The target is a GntR C-terminal domain-containing protein from Phyllobacteriaceae, possibly a single domain of it: MSMTRIMQAVAASQGSSDLFVLLRRLMDAGPTDTLLVRQIIEPQAAAAAVSNGNGADIEAIRAAHEKALNAATLHDFEHWDAVLHRSIFAATRNELLINLQDVLAAIREKPSWLRIKNKVITRAVQQKYTREHGAIVEAIAARNAQAAHDAMKLHLQSVTLDMFPQ

The starting binder is a nanobody (VHH): QVQLVQSGGGLVQAGGSLRLSCAASVRILSAYILGWYRQAPGKQRELVADIMLLNLTNYADSGKGRFTISRDNAKNTVYLQMNRLKPEDTAVYYCHAASLFDEEIEAWGQGTQVTVSS

A model of the two together, with the target as the first chain:
């Protein structure tokens, strides 16, 4: 079934055609615009996770990080990386932030985006990101909002430089 | 590519319940429309329910109010909870994923027989 036919079926059945069109436009975003939006919102989300998250939220964040640490393949690492970032947004207890993160995650699932990741994320880069994630997780567990913000900001700067070297 | 492996299904008495599961072999499916279709003998395959980003759901009238679609992105799994089953629900149920980015990218599960006896 073509995308046009899929969109028409959804629109006819749910009356949500304007939202679907908006989502499709957002999902056309390129990598540089996507990373810029992440740099704007994700450091603040990490800080909000400190303020709003409960013990179960912190445990979910730790568990996702531990699984990423133990990932045997790039595919497994990417999966648990996505779960980690989502768990941090879930800890904000802010449904709008969670929904925005879900859109960003979907954009990052594009084949073109995955192709860039496969070229960039070597084992050494994966280990670097794992250490950067550790700093974020420890700041959140320590309930240090500024440290969580700064650690996430530094991580995203690191990712940006790896994806778009000068 | 996305590969879909189904579980659940089988024989159940009318009024009973079943939960179908469909696990993707790789990677989270946030960028997909995930759904369940069914095909009874001699009939065309028809949509039962689908779910997409932001938990936007759509249900066919035949199962509305009795069936619930849900997803667990951490487990790469989509579920169909079917309650108050009727003999008319007897069919092969297929899990389906279609990319929001590329209409040529889709996958089907292997199919699971659901039989509802009176």
């Amino acid at each position: 079934m073509s995308m046009t036919r899929i969109m028409q079926a959804v629109a006819a059945s749910q009356g949500s055609s304007d939202l679907f069109v908006l989502l499709r436009r957002l999902m056309d975003a390129g990598p540089t615009d996507t990373l810029l939006v992440r740099q704007i919102i994700e450091p603040q989300a990490a800080a909000a996770a400190v303020s709003n998250g409960n013990g179960a939220d912190i445990e979910a964040i730790r568990a996702a990080h531990e699984k990423a640490l133990n990932a045997a393949t790039l595919h497994d690492f990417e999966h648990w990386d996505a779960v980690l970032h989502r768990s941090i947004f879930a800890a904000t207890r802010n449904e709008l932030l969670i929904n925005l993160q879900d859109v960003l995650a979907a954009i990052r699932e594009k084949p073109s985006w995955l192709r860039i990741k496969n070229k960039v994320i070597t084992r050494a880069v994966q280990q670097k990101y794992t250490r950067e994630h550790g700093a974020i997780v420890e700041a959140i567990a320590a309930r240090n909002a500024q440290a969580a913000h700064d650690a996430m900001k530094l991580h995203l700067q690191s990712v940006t430089l790896d994806m778009f070297p000068q | 590519q996305v590969q879909l492996v189904q579980s659940g299904g089988g024989l159940v008495q009318a009024g009973g319940s079943l939960r179908l599961s469909c696990a993707a072999s790789v990677r989270i499916l946030s960028a997909y429309i995930l759904g369940w279709y069914r095909q009874a003998p001699g009939k065309q395959r028809e949509l039962v329910a689908d779910i997409m980003l932001l938990n936007l759901t759509n249900y066919a009238d035949s199962g509305k109010g009795r069936f619930t679609i849900s997803r667990d992105n951490a487990k790469n799994t989509v579920y169909l909870q079917m309650n108050r089953l009727k003999p008319e629900d007897t069919a092969v149920y297929y899990c389906h994923a279609a990319s929001l980015f590329d209409e040529e990218i889709e996958a089907w599960g292997q199919g699971t027989q659901v039989t509802v006896s009176s």

The site is mostly helical. It combines hydrophobic target residues, including I6, F20, L23, V103 and A106, with polar ones such as S13, Q14, D102 and E109. The binder's CDR1 lies against target A106 and E109, its CDR2 places L53 among target L23, D102, V103 and A106, and its CDR3 reaches target M3, I6, F20 and K110. Numbering is sequential along each chain, not an antibody scheme.

All structures and binding outcomes here are computer predictions, not measurements. Each variant is compared with its parent, the best design so far.

The first variant, I33V in CDR1, is predicted to be neutral. Valine touches target I6 as isoleucine does, so the extra carbon seems dispensable. The starting design remains the parent.

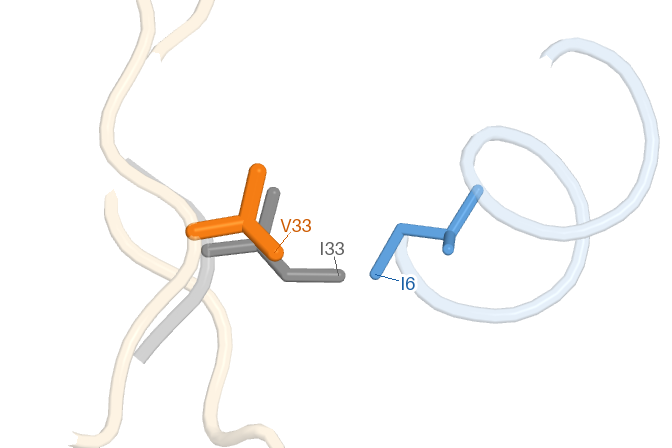
I33V beside target I6, with the old side chain in gray, the new one in orange and the target in blue. These views use one predicted model apiece and draw its polar contacts as dashes; only those that persist from model to model count as bonds in the text.

Combining R27L and S30L in CDR1 with L53F in CDR2 is expected to give a weaker binder. In the parent, S30 sits against target A106 and hydrogen-bonds through its backbone to target E109, while R27 is peripheral. Larger residues at binder positions 30 and 53 may crowd the helix carrying target A106, but the variant cannot be placed reliably enough to tell. It is dropped.

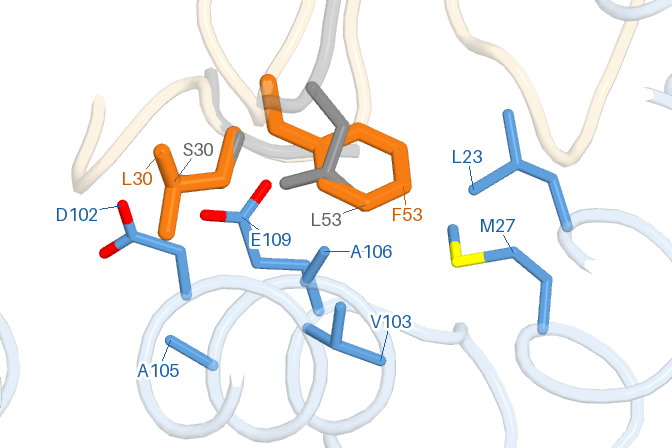
L53F and S30L, with target residues including L23, D102, A106 and E109.

The variant with L29S, M52G and E106D is predicted to bind worse and is set aside. In the parent, L29 only grazes target E109, M52 grazes target L23, and E106 has no stable partner. These sparse contacts do not explain the loss, and the variant's binding mode is uncertain.

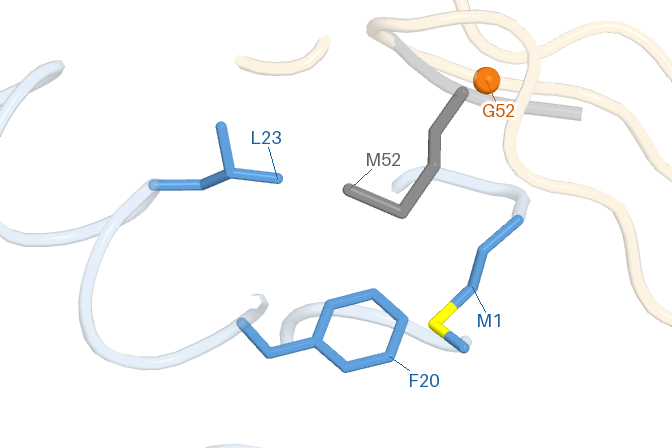
M52G near target M1, F20 and L23.

Pairing L53F with L54G is predicted to be strongly deleterious. The parent's L53 nestles between target helices, and its L54 rests on target N99. No dependable complex emerges, but a rigid ring may fit poorly where leucine sits, while glycine removes the neighboring side chain and loosens the loop. Both leucines stay.

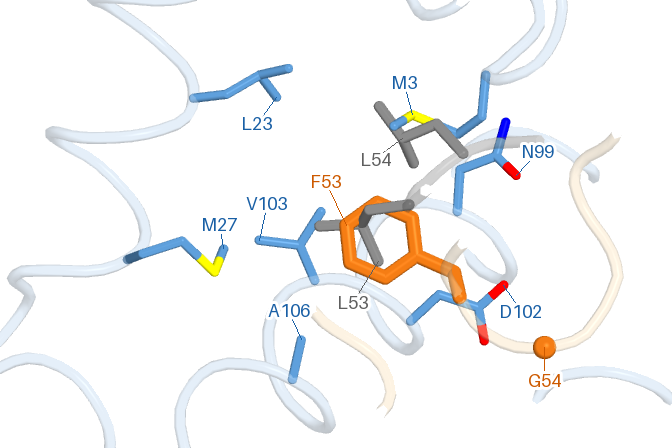
L53F and L54G among target L23, N99, D102, V103 and A106.

T57D in CDR2 is predicted to bind about as well as the parent and is not kept. The backbone hydrogen bond to target Q14 disappears and aspartate finds no lasting contact, which suggests that this bond contributes little.

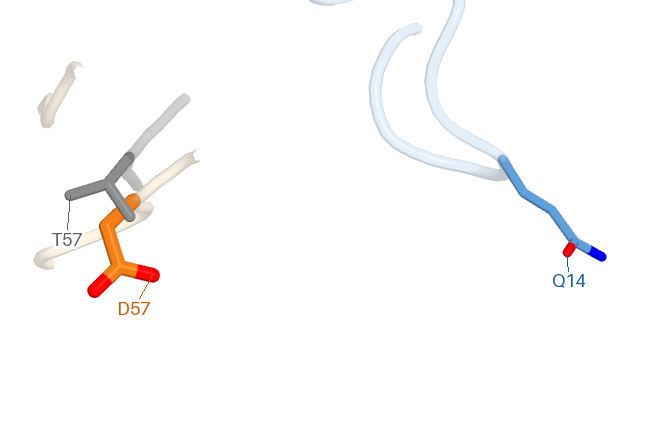
T57D beside target Q14.

Together, A31H and L54I are predicted to be neutral. Binder H31 keeps the backbone bond to target E109 and trades alanine's packing for another hydrogen bond to it, while binder I54 still meets target N99. Elsewhere, binder E106 gains a bond to the target M1 backbone, and binder A74 loses its bond to target H79. Gains and losses may cancel, and the parent stands.

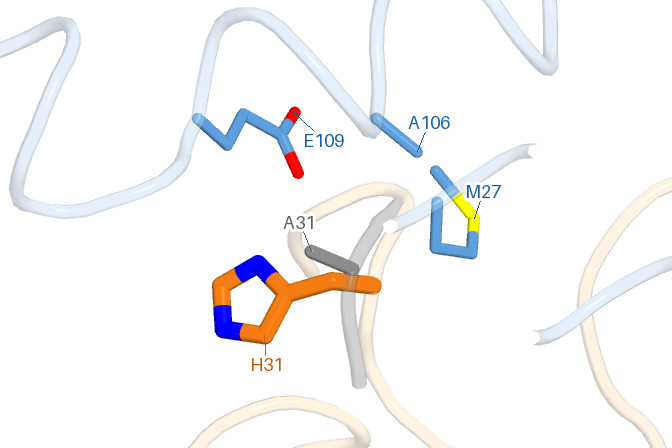
A31H with target M27, A106 and E109.

With L53Y and L54M, the nanobody is expected to be a much weaker binder, and the pair is discarded. The leucines' contacts give way to no well-defined arrangement. Tyrosine, like phenylalanine, may be too bulky for the space by target L23 and V103, although neither ring is tested alone.

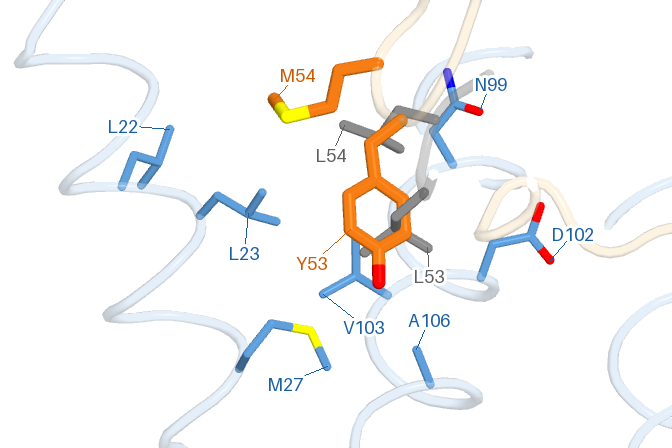
L53Y and L54M among target residues including L23, N99, D102 and V103.

Changing all three loops with L29Y, D50Y and F101L leaves predicted binding about the same. Binder Y29 leans on target E109, and binder Y50 touches target V10 and hydrogen-bonds to target S13, where aspartate had no steady partner. Binder L101 adds target M27 and E109 to the existing K110 contact. The wider footprint brings no clear benefit, for reasons the contacts do not reveal, and the changes are not adopted.

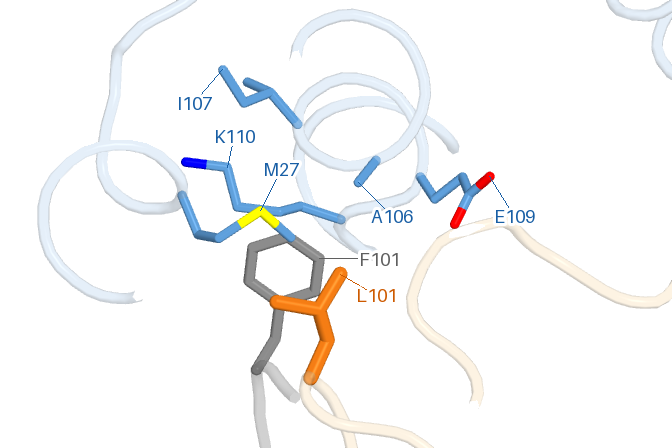
F101L near target M27, A106, E109 and K110.

The combination of A31P and S99D is predicted to bind far worse and is dropped. Binder A31 normally lies against target A106 and makes a backbone hydrogen bond to target E109, whereas binder S99 only brushes target M3. Proline lacks an amide hydrogen and restricts the backbone, so it may disturb CDR1, though there is no trustworthy structure to confirm this.

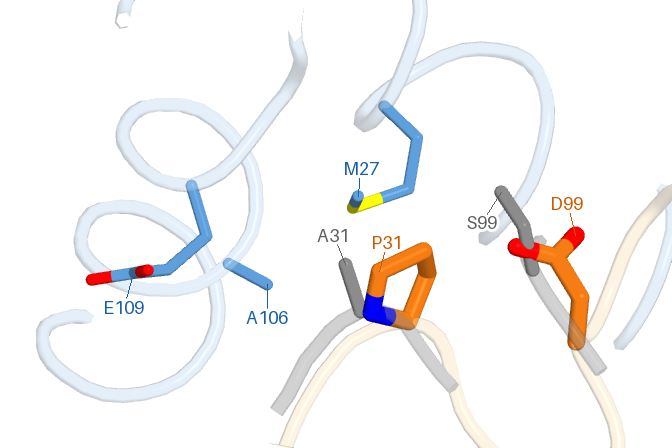
A31P and S99D, with target M27, A106 and E109.

D50N is predicted to be neutral. Neither side chain holds a contact with the target, so the charge here seems to matter little. The parent is unchanged.

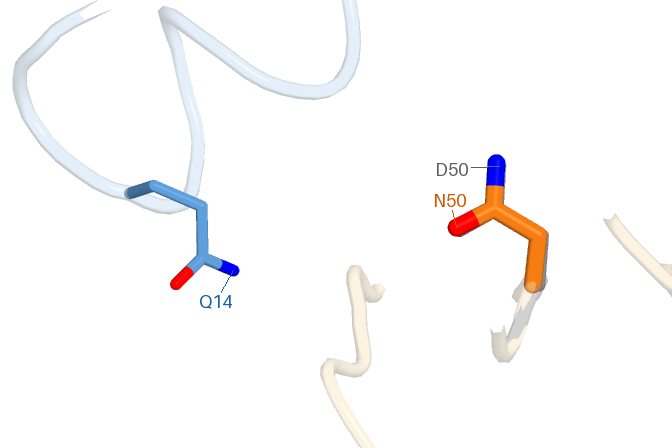
D50N with target Q14.

The set M52K, S99F and D102Y is predicted to be strongly deleterious and is not kept. The original binder residues make marginal contact at most, and the variant has no reliable placement. Lysine may bring a charge too near hydrophobic target F20 and L23, but the new CDR3 aromatics could also be responsible.

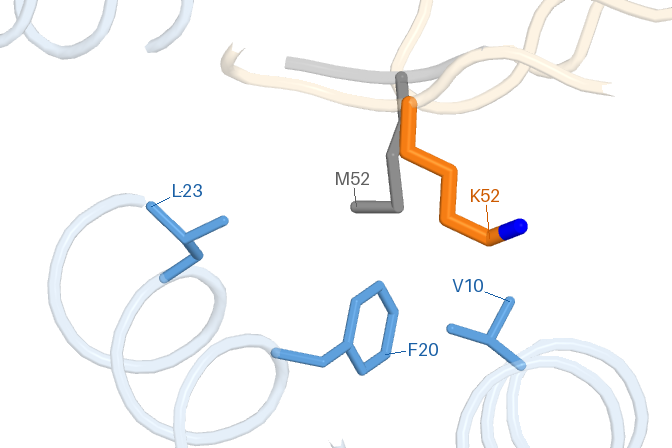
M52K laid onto the parent's pose, near target V10, F20 and L23.

F101W in CDR3 is expected to make a stronger binder. Where phenylalanine rests on target K110, tryptophan spans target M27, E109, K110 and P111 and hydrogen-bonds to the target A106 backbone. The indole probably suits this spot because it offers both a broad nonpolar face and an NH donor. Binder S30 and L54 also gain contacts with target A105 and V103, respectively, while binder A74 loses its bond to target H79. This variant becomes the parent.

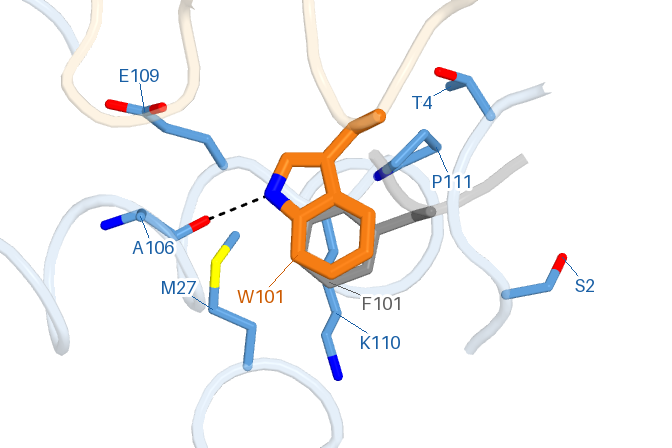
F101W among target M27, A106, E109, K110 and P111.

Adding L29S and L100I is predicted to be beneficial. At binder position 29, serine replaces nonpolar contact with a hydrogen bond to target E109, plausibly a better match for a carboxylate. At position 100, the parent's leucine touches target M7 and M27 and pairs backbone to backbone with target T4; isoleucine shifts both packing and pairing to target M3. Binder S30 also moves from target A105 and A106 to D102. Neither change can be credited alone, and both are carried forward.

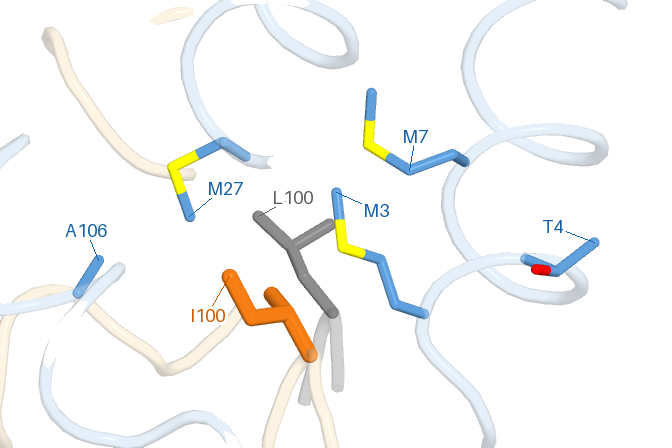
L100I with target M3, T4, M7 and M27.

A CDR1 variant carrying S29N, Y32E and I33L is predicted to bind worse. Binder N29 touches target E109 without serine's hydrogen bond, and binder L33 loses hold of target I6. Binder E32 finds no partner and may be repelled by target E109. Backbone bonds from binder S30 and A31 to that glutamate apparently do not compensate, and the parent stays.

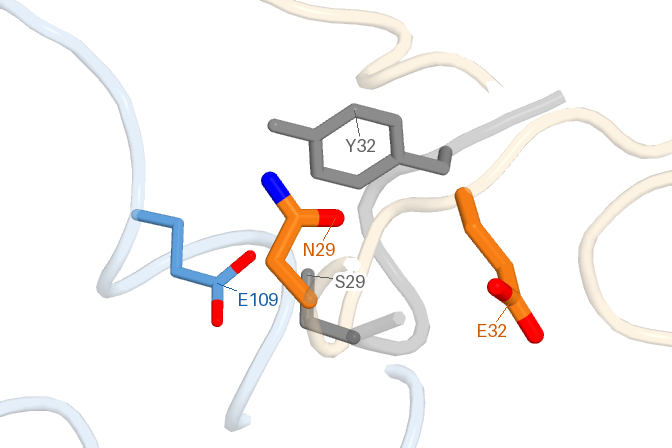
S29N and Y32E near target E109.

The variant with I33V, M52F and N58T is predicted to bind better. Binder V33 now reaches target V10 as well as I6. Binder F52 lies against target M7 and M27, where methionine met M7 and F20. Binder T58 turns a glancing approach into contact with target S13 and a hydrogen bond to target Q14, and binder L54 gains target L19 and L23. A closer hydrophobic fit and the new bond may both help, though their shares are unknown. All three changes are kept.

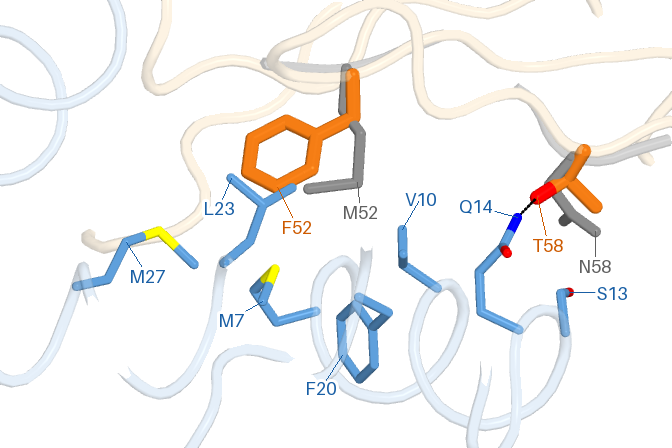
M52F and N58T with target M7, S13, Q14, F20 and M27.

This last variant is the best overall. It carries L29S, I33V, M52F, N58T, L100I and F101W, has a confidently modelled interface, and is expected to be a much stronger binder than the starting nanobody.

Its sequence is: QVQLVQSGGGLVQAGGSLRLSCAASVRISSAYVLGWYRQAPGKQRELVADIFLLNLTTYADSGKGRFTISRDNAKNTVYLQMNRLKPEDTAVYYCHAASIWDEEIEAWGQGTQVTVSS

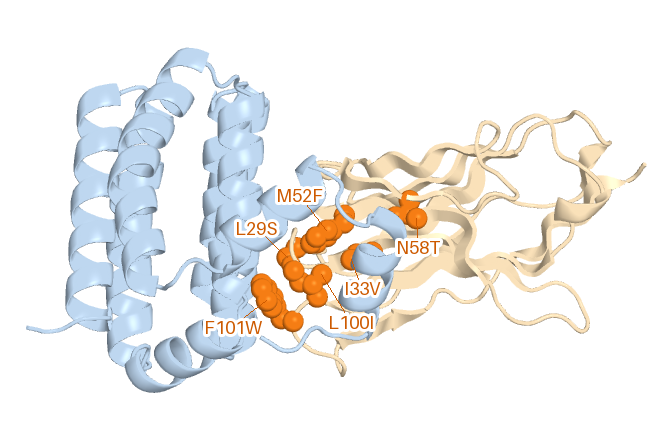
The final complex, with the target in pale blue, the binder in pale orange and the side chains that differ from the start as orange spheres.

The predictions favor a binder that covers the target's hydrophobic surface and hydrogen-bonds around it. The clearest preference is for tryptophan at binder position 101, between target M27 and K110, the only gain traced to a single change. In CDR2, the favored design has F52 against target M7 and M27, and leucines at 53 and 54 against target L23 and V103. Branched aliphatic residues at binder positions 33 and 100 cover target I6, V10 and M7. Small polar residues supply hydrogen bonds: binder S29 to target E109, binder S30 to the backbone of target D102 and A106, and binder T58 to target Q14. Binder positions 50 and 57 appear tolerant.

The predictions disfavor variants with an aromatic at binder position 53, glycine or lysine at 52, proline at 31, leucine at 30, or glutamate at 32 alongside leucine at 33. Each of these comes with other changes, so they are reasons for caution and not isolated effects.